Designing a minibinder against ArfGAP with dual PH domains 2

The target was ArfGAP with dual PH domains 2, from Amniota.

Target sequence: MGDRERNKKRLLELLRAAGTGNARCADCGAADPDWASYKLGVFICLHCSGVHRNFPDISRVKSVRLDFWEDGLVEFMTHNGNLRAKAKYEARVPAFYYIPQASDCLVLKEQWIRAKYERQEFMADGKNISLTV

Starting binder sequence: QSLEEIVEAAIEEGLEYLRDEESTYPRIVGFPPEDENGKPLRIVIIFVKENGRWVPDEVFVAYGEEFEEVPIERR

The predicted pose of the binder on its target:
């Protein structure tokens, strides 16, 4: 079994791992995501992965099934994943803030995804955002 | 109660939610479902901050599962 096949198998096992949240898109909750951001450590659906491509300085995406994954990137995903990313990037989401669902349009998803990762507006330490006064 | 009146009330409620919001970035605001003619109506509004004031930018409504954007004039 070559490195390509082994690493694909490792990622598919991560998608199934209990207690990680990886079986649902990190951004919209769509079932069975098959894309990942190897900078943010999240597993995401096809449509949300398209949004991530709009800000490559923050997020870079690969297909779990179709792209080559080197060992270091698989190890990174192993130590991160959706539940850890949620704790980091969604620590303080205001109650009024609408979180898009899987069927919602990309306009709503883009606002949510950029707010979380590009602007980091919901992290536990929001000091940089508070300094905009 | 017309859709226009429901949306205007949601805008006012959204502005109240944002009263103490210090961020200058757009805000996606969700509202409790309304009942229009016995059907649930869900509203989501994107607000943007212009000249220090929050204003509605885009309004989305759903009578079912999918949101559709409703035209509004930004002035």

All structures and outcomes here were computed rather than measured, with effects on binding inferred from models of the complex.

Step 1. We begin with Y25V and V44T on the binder, a pair predicted to reduce affinity sharply. In the starting design, the binder's loop residue Y25 lay against target R119 and E121, while V44, on its second strand, met target Y98 and L108. The variant could not be placed reliably on the target. Valine lacks the reach of a tyrosine ring, and threonine brings a hydroxyl into a greasy contact, so either replacement could have been responsible. The starting design remained the running best.

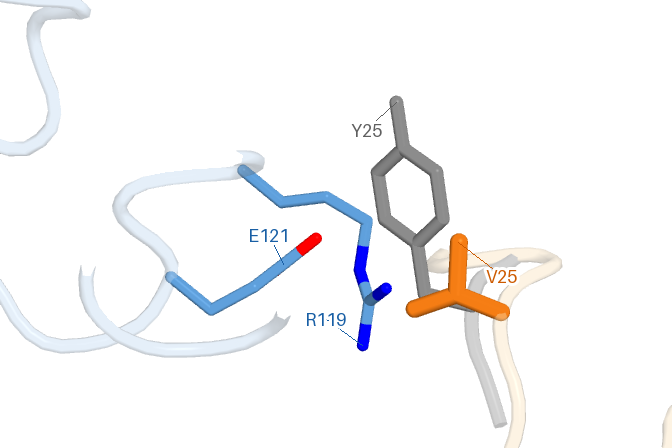
The binder's Y25V beside target R119 and E121, with the old side chain gray, the new one orange and target residues blue, as in all the close-ups. In every panel, a dashed line is a polar contact in that particular model; the text follows the consensus of the predictions, so the two can differ.

Step 2. With Y17G on the binder, predicted binding fell far below the running best. Y17, on the first helix, had rested against target F96, and without it the model found no dependable arrangement of the two proteins. Glycine removes the aromatic side chain and also tends to loosen a helix, so the cost may have involved both the contact and its support.

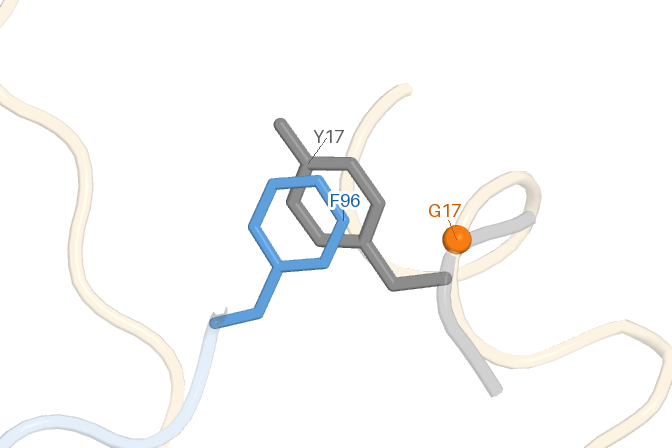
The binder's Y17G, shown with target F96.

Step 3. E21K together with R42H probably made a much worse binder, according to the prediction. The binder's loop residue E21 had only grazed target F96, and R42, on the second strand, had only grazed target Y98. Even so, the variant had no trustworthy pose. One replacement reversed a charge and the other largely removed one, but such faint contacts did not explain the result.

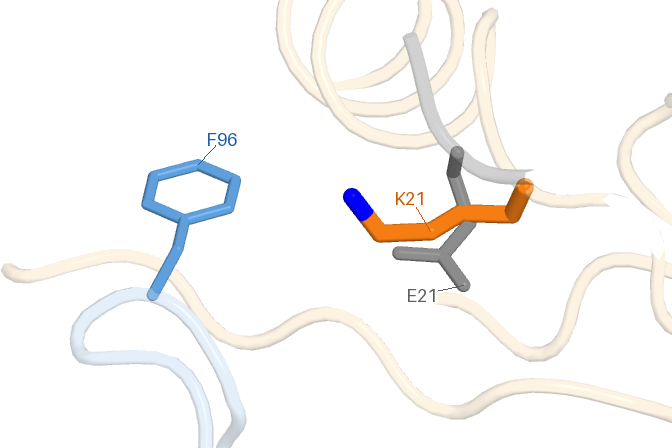
The binder's E21K, shown with target F96.

Step 4. The variant carrying G30Y and F67L was predicted to engage the target far less strongly than the running best did. The binder's G30, on the first strand, had made a backbone hydrogen bond with target F96, and its loop residue F67 had leaned on target Y98 and D104. No convincing complex emerged. A tyrosine may be hard to fit where a glycine lets two backbones approach, although this pair could not establish which replacement did the damage.

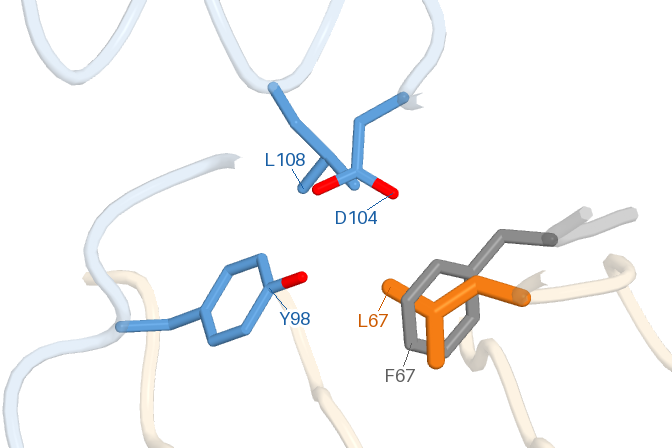
The binder's F67L among target Y98, D104 and L108.

Step 5. Next came Y25L with F60S, classified by the prediction as strongly affinity-reducing. The binder lost the Y25 ring beside target R119 and E121, along with F60, on its third strand, which had covered target C105, V107 and L108. The variant's position on the target was uncertain. A small, polar serine would be a poor cover for that hydrophobic patch, but the leucine may have contributed too.

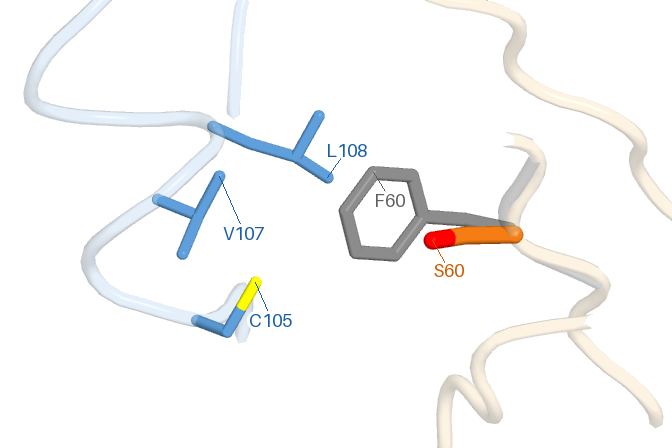
The binder's F60S, with the variant overlaid on the earlier pose beside target C105, V107 and L108.

Step 6. With F67S on the binder, predicted binding went up relative to the running best. The phenylalanine had touched target Y98 and D104, whereas the serine made no lasting contact with the target. Elsewhere, binder I28 lost its contact with target L108, and binder G30 lost its backbone hydrogen bond with target F96. Those losses did not explain the gain. Perhaps a small, polar residue suited this loop better, or let the binder settle differently. F67S was carried forward, and this design became the running best.

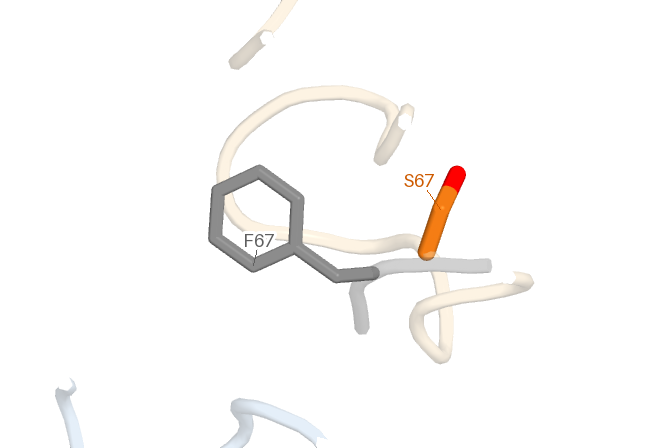
The binder's F67S, with the old binder overlaid on the new pose and no target residue near enough to draw.

Step 7. E21N was, by the prediction, probably a much worse binder. Like the glutamate before it, the binder's asparagine merely brushed target F96. The differences appeared elsewhere, as binder R27 lost touch with target F96 and binder I28 with target W112. The acidic side chain may have helped hold the loop and neighboring strand in place, which would also fit step 3, but its own contact offered no explanation.

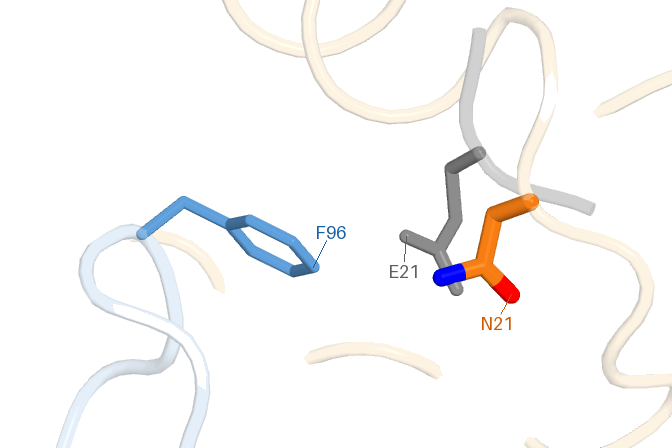
The binder's E21N, shown with target F96.

Step 8. The Y17I variant was expected to engage the target much less strongly than the running best. As with glycine at this helix position, the binder lost the tyrosine that met target F96 and could not be positioned with confidence. Isoleucine is large and hydrophobic, so greasiness alone was evidently not enough. The two results suggested a need for the flat ring, although isoleucine and glycine are also both less suited to a helix than the best helix formers.

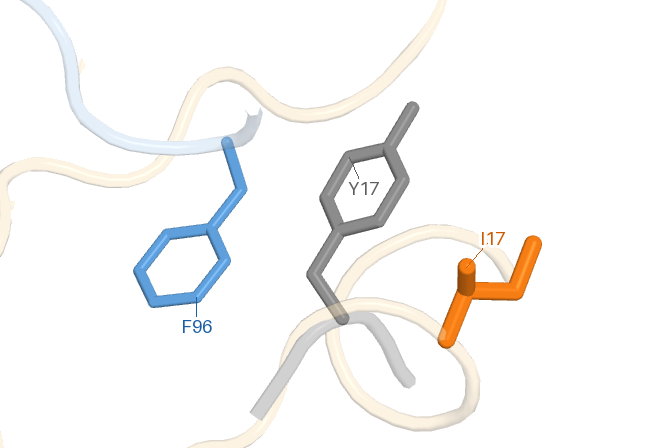
The binder's Y17I, with the variant overlaid on the earlier pose beside target F96.

Step 9. L18Y with I28E fell into the strongly affinity-reducing class in the prediction. The binder's L18, on the first helix, had touched target F96. Its I28, on the first strand, had nestled among target Y97, Y98, Q111 and W112 and made a backbone hydrogen bond with Y98. The variant gave no reliable complex. Burying a charged glutamate among those rings would probably be costly, though the bulkier tyrosine might also have crowded target F96.

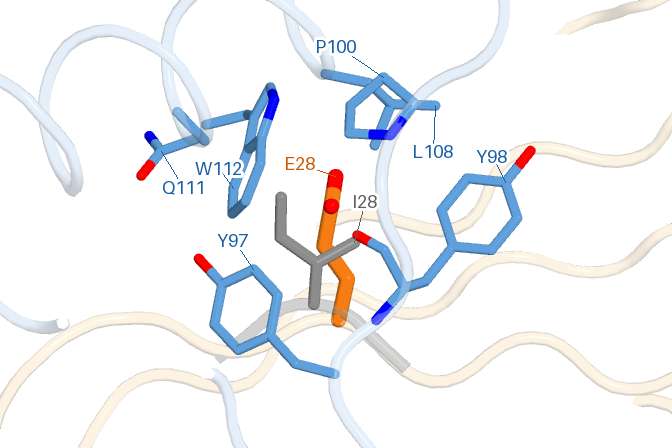
The binder's I28E, with the variant overlaid on the earlier pose among target Y97, Y98, P100, L108, Q111 and W112.

Step 10. With S23K and R27Q on the binder, computed binding was far down against the running best. In the binder's loop, S23 had hardly reached target E121, and the lysine now hydrogen-bonded to that residue's backbone. On the first strand, R27 had lain against target F96 and Y97 and formed a salt bridge with E121. Glutamine kept the Y97 contact, lost F96 and offered E121 only a neutral hydrogen bond, while binder I28 lost target W112. Giving up the salt bridge was a plausible cause, although the two replacements were not separated.

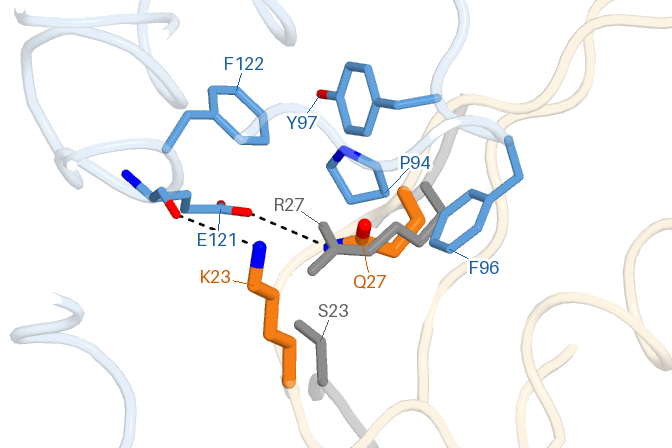
The binder's R27Q and S23K near target P94, F96, Y97, E121 and F122.

Step 11. Y25H was probably a neutral change for predicted binding. Histidine sat against target R119 and E121, just as the binder's tyrosine had. Both offer a flat ring with polar character, which may suit these long, charged side chains. That reading also fitted the valine and leucine variants, though each had carried a second replacement. With no clear gain, the running best kept Y25.

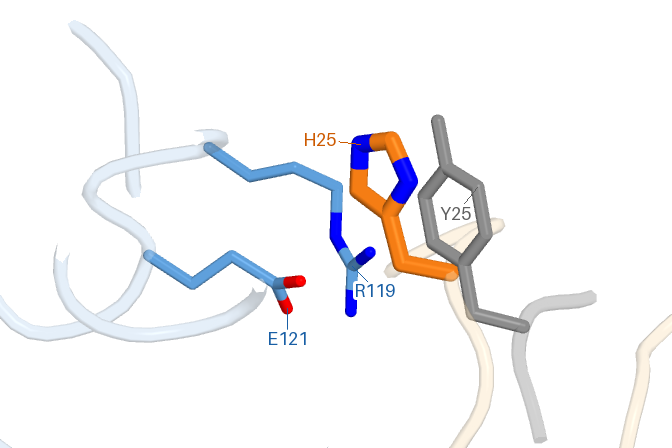
The binder's Y25H beside target R119 and E121.

Step 12. The variant with G30I and F60I engaged the target, in the model, far less strongly than the running best did. The binder's G30 had by now only a glancing contact with target Y98, while F60 still covered target C105, V107 and L108. No credible pose was found. Isoleucine might have crowded the first position or covered the patch poorly at the second. Both designs that enlarged G30 had fared badly, but neither tested it alone.

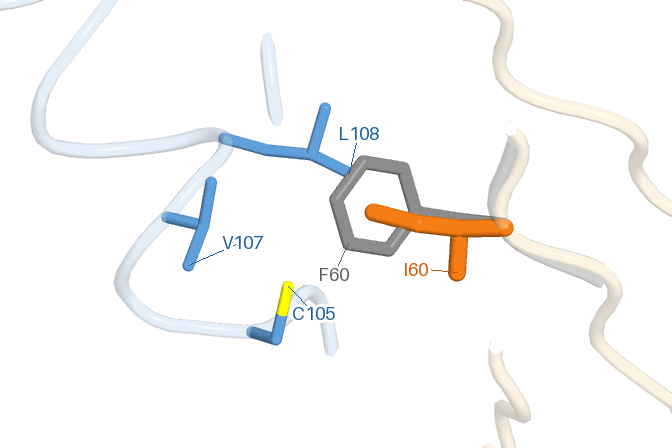
The binder's F60I, with the variant overlaid on the earlier pose beside target C105, V107 and L108.

Step 13. F60Y on its own was predicted to be affinity-reducing. The binder's new ring still met target C105 and L108 but no longer reached V107. Tyrosine differs from phenylalanine only by a hydroxyl, and that polar addition may have shifted the ring on a surface that favored a snug, nonpolar partner. The running best kept F60.

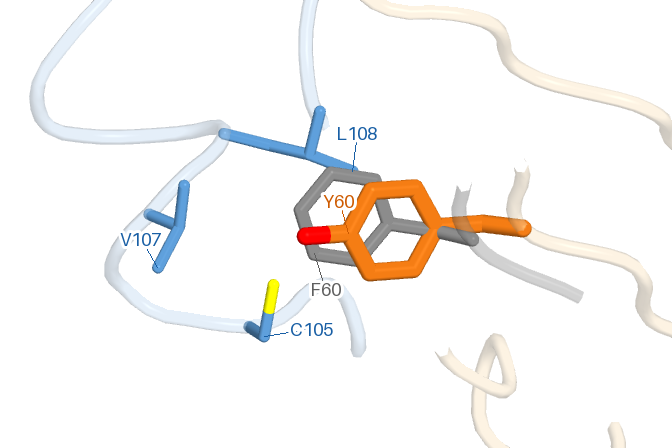
The binder's F60Y beside target C105, V107 and L108.

Step 14. With I28N and V44I on the binder, predicted binding dropped below the running best. Asparagine at 28 preserved the backbone hydrogen bond with target Y98 and the contact with Y97, but gave up the packing against Y98, Q111 and W112. Isoleucine at 44 met target Y98 and L108, as valine had. The contacts therefore pointed toward the loss of hydrophobic packing at 28, without ruling out a cost from the extra bulk at 44.

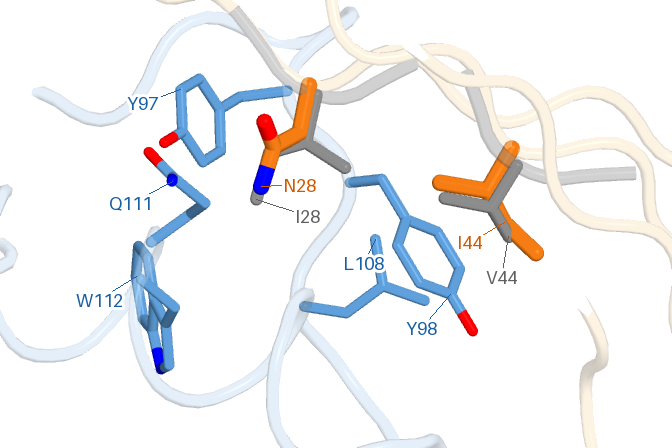
The binder's I28N and V44I among target Y97, Y98, L108, Q111 and W112.

Step 15. F60W probably gave a worse binder, going by the prediction. Tryptophan touched target C105, V107 and L108, the same residues as the binder's phenylalanine, so the contacts did not account for the decline. Its larger ring may simply have fitted less comfortably. Taken with the tyrosine result, this suggested that the patch was selective about size and shape even among aromatic side chains.

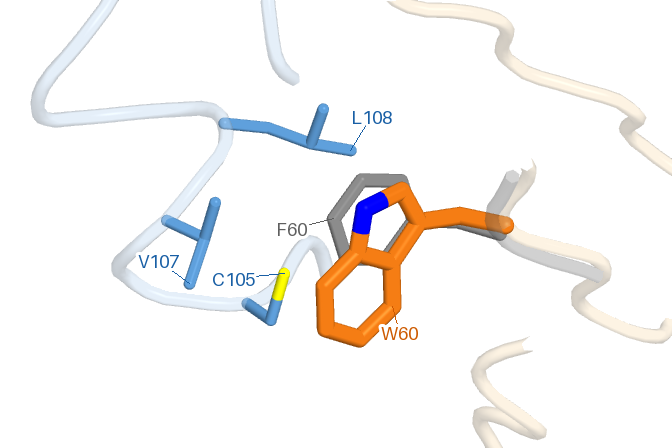
The binder's F60W beside target C105, V107 and L108.

Step 16. The variant with R27K and E69D was predicted to engage the target about as strongly as the running best did. Lysine kept the salt bridge with target E121 but lost the arginine's contacts with target F96 and Y97. The binder's loop residue E69 had touched target S103 and D104, hydrogen-bonding to the D104 backbone despite their like charges; the shorter aspartate only skimmed S103. Meanwhile, binder G30 regained its backbone hydrogen bond with target F96. Gains and losses may have balanced, but the contrast with glutamine suggested that positive charge mattered at 27. Neither replacement was kept.

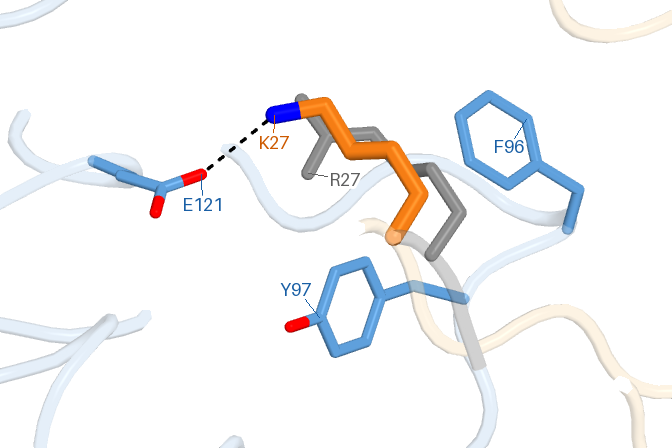
The binder's R27K near target F96, Y97 and E121.

Step 17. P26Y with E69S was classed as strongly affinity-reducing by the calculation. The binder's P26, in the loop just before the first strand, had lightly touched target Y97, Q111 and R119, and E69 had reached target S103 and D104. The variant had no well-defined placement. Proline may have fixed the backbone between Y25 and R27, and tyrosine would both relax that constraint and add bulk. The serine's share of the effect was unknown.

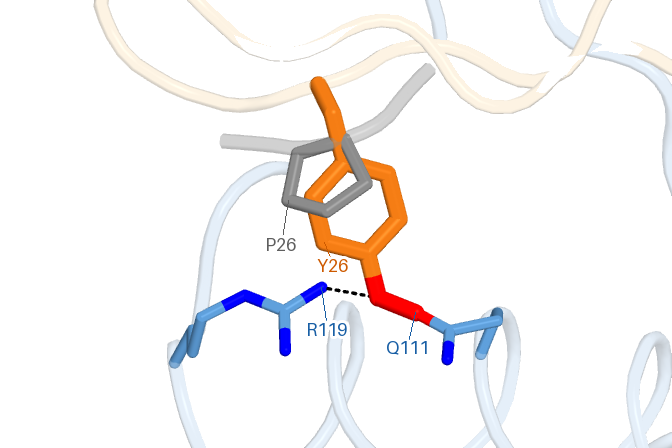
The binder's P26Y beside target Q111 and R119.

Step 18. With I28V and P33R on the binder, predicted binding rose above the running best. Valine retained the contacts with target Y97, Y98 and Q111 and the backbone hydrogen bond with Y98, but no longer reached W112. Binder I46, on the second strand, gained a contact with target Q111. Position 33, on the binder's first strand, made no persistent target contact as either proline or arginine. A smaller hydrophobic residue at 28 may have let the sheet sit closer, but an indirect effect of the arginine was also possible. Both replacements were carried forward.

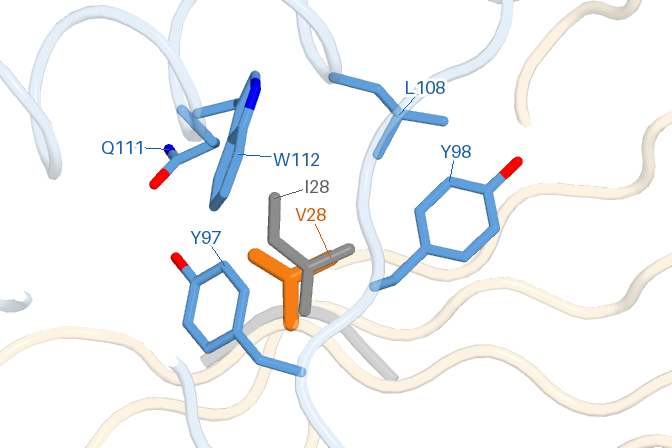
The binder's I28V among target Y97, Y98, L108, Q111 and W112.

That design, carrying F67S, I28V and P33R, was the best overall. It had a confidently modelled interface and was predicted to bind far better than the starting design.

Final binder sequence: QSLEEIVEAAIEEGLEYLRDEESTYPRVVGFPREDENGKPLRIVIIFVKENGRWVPDEVFVAYGEESEEVPIERR

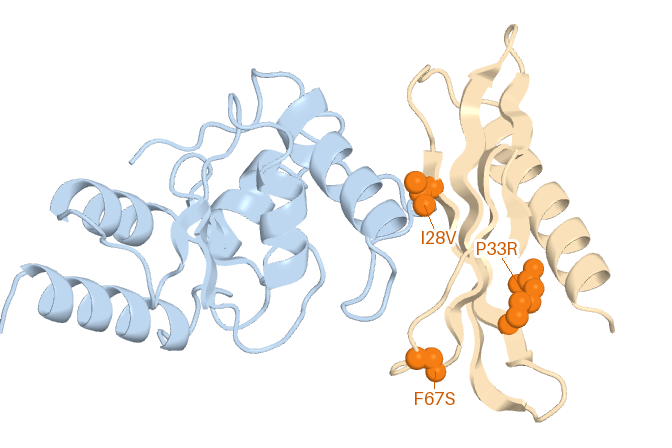
The whole final complex, with the target pale blue, the binder pale orange and the side chains that differ from the start as orange spheres.

So what did this target want from a binder? The predictions favored a strand that hydrogen-bonded to the backbone of target Y98, with a compact hydrophobic side chain at binder position 28. Around it, binder Y17 and L18 met target F96, V44 and I46 covered target L108, and F60 lay over target C105, V107 and L108. Tyrosine was the preferred choice of those tried at binder position 17, and phenylalanine at 60.

At the polar edges, the predictions favored a tyrosine or histidine ring at binder position 25, against target R119 and E121, and a positive charge at 27 to pair with E121. In the final model, binder R42 also hydrogen-bonded to target Y98 and Q101 and formed a salt bridge with D104, though it was never tested alone. Serine was preferred to phenylalanine at binder position 67, despite making less contact.

The predictions argued against removing the binder's Y17 ring, enlarging F60 or exchanging E21 for asparagine. More tentatively, since the evidence came from paired replacements, they disfavored polar or charged residues at binder position 28, bulk at 30 and the loss of P26.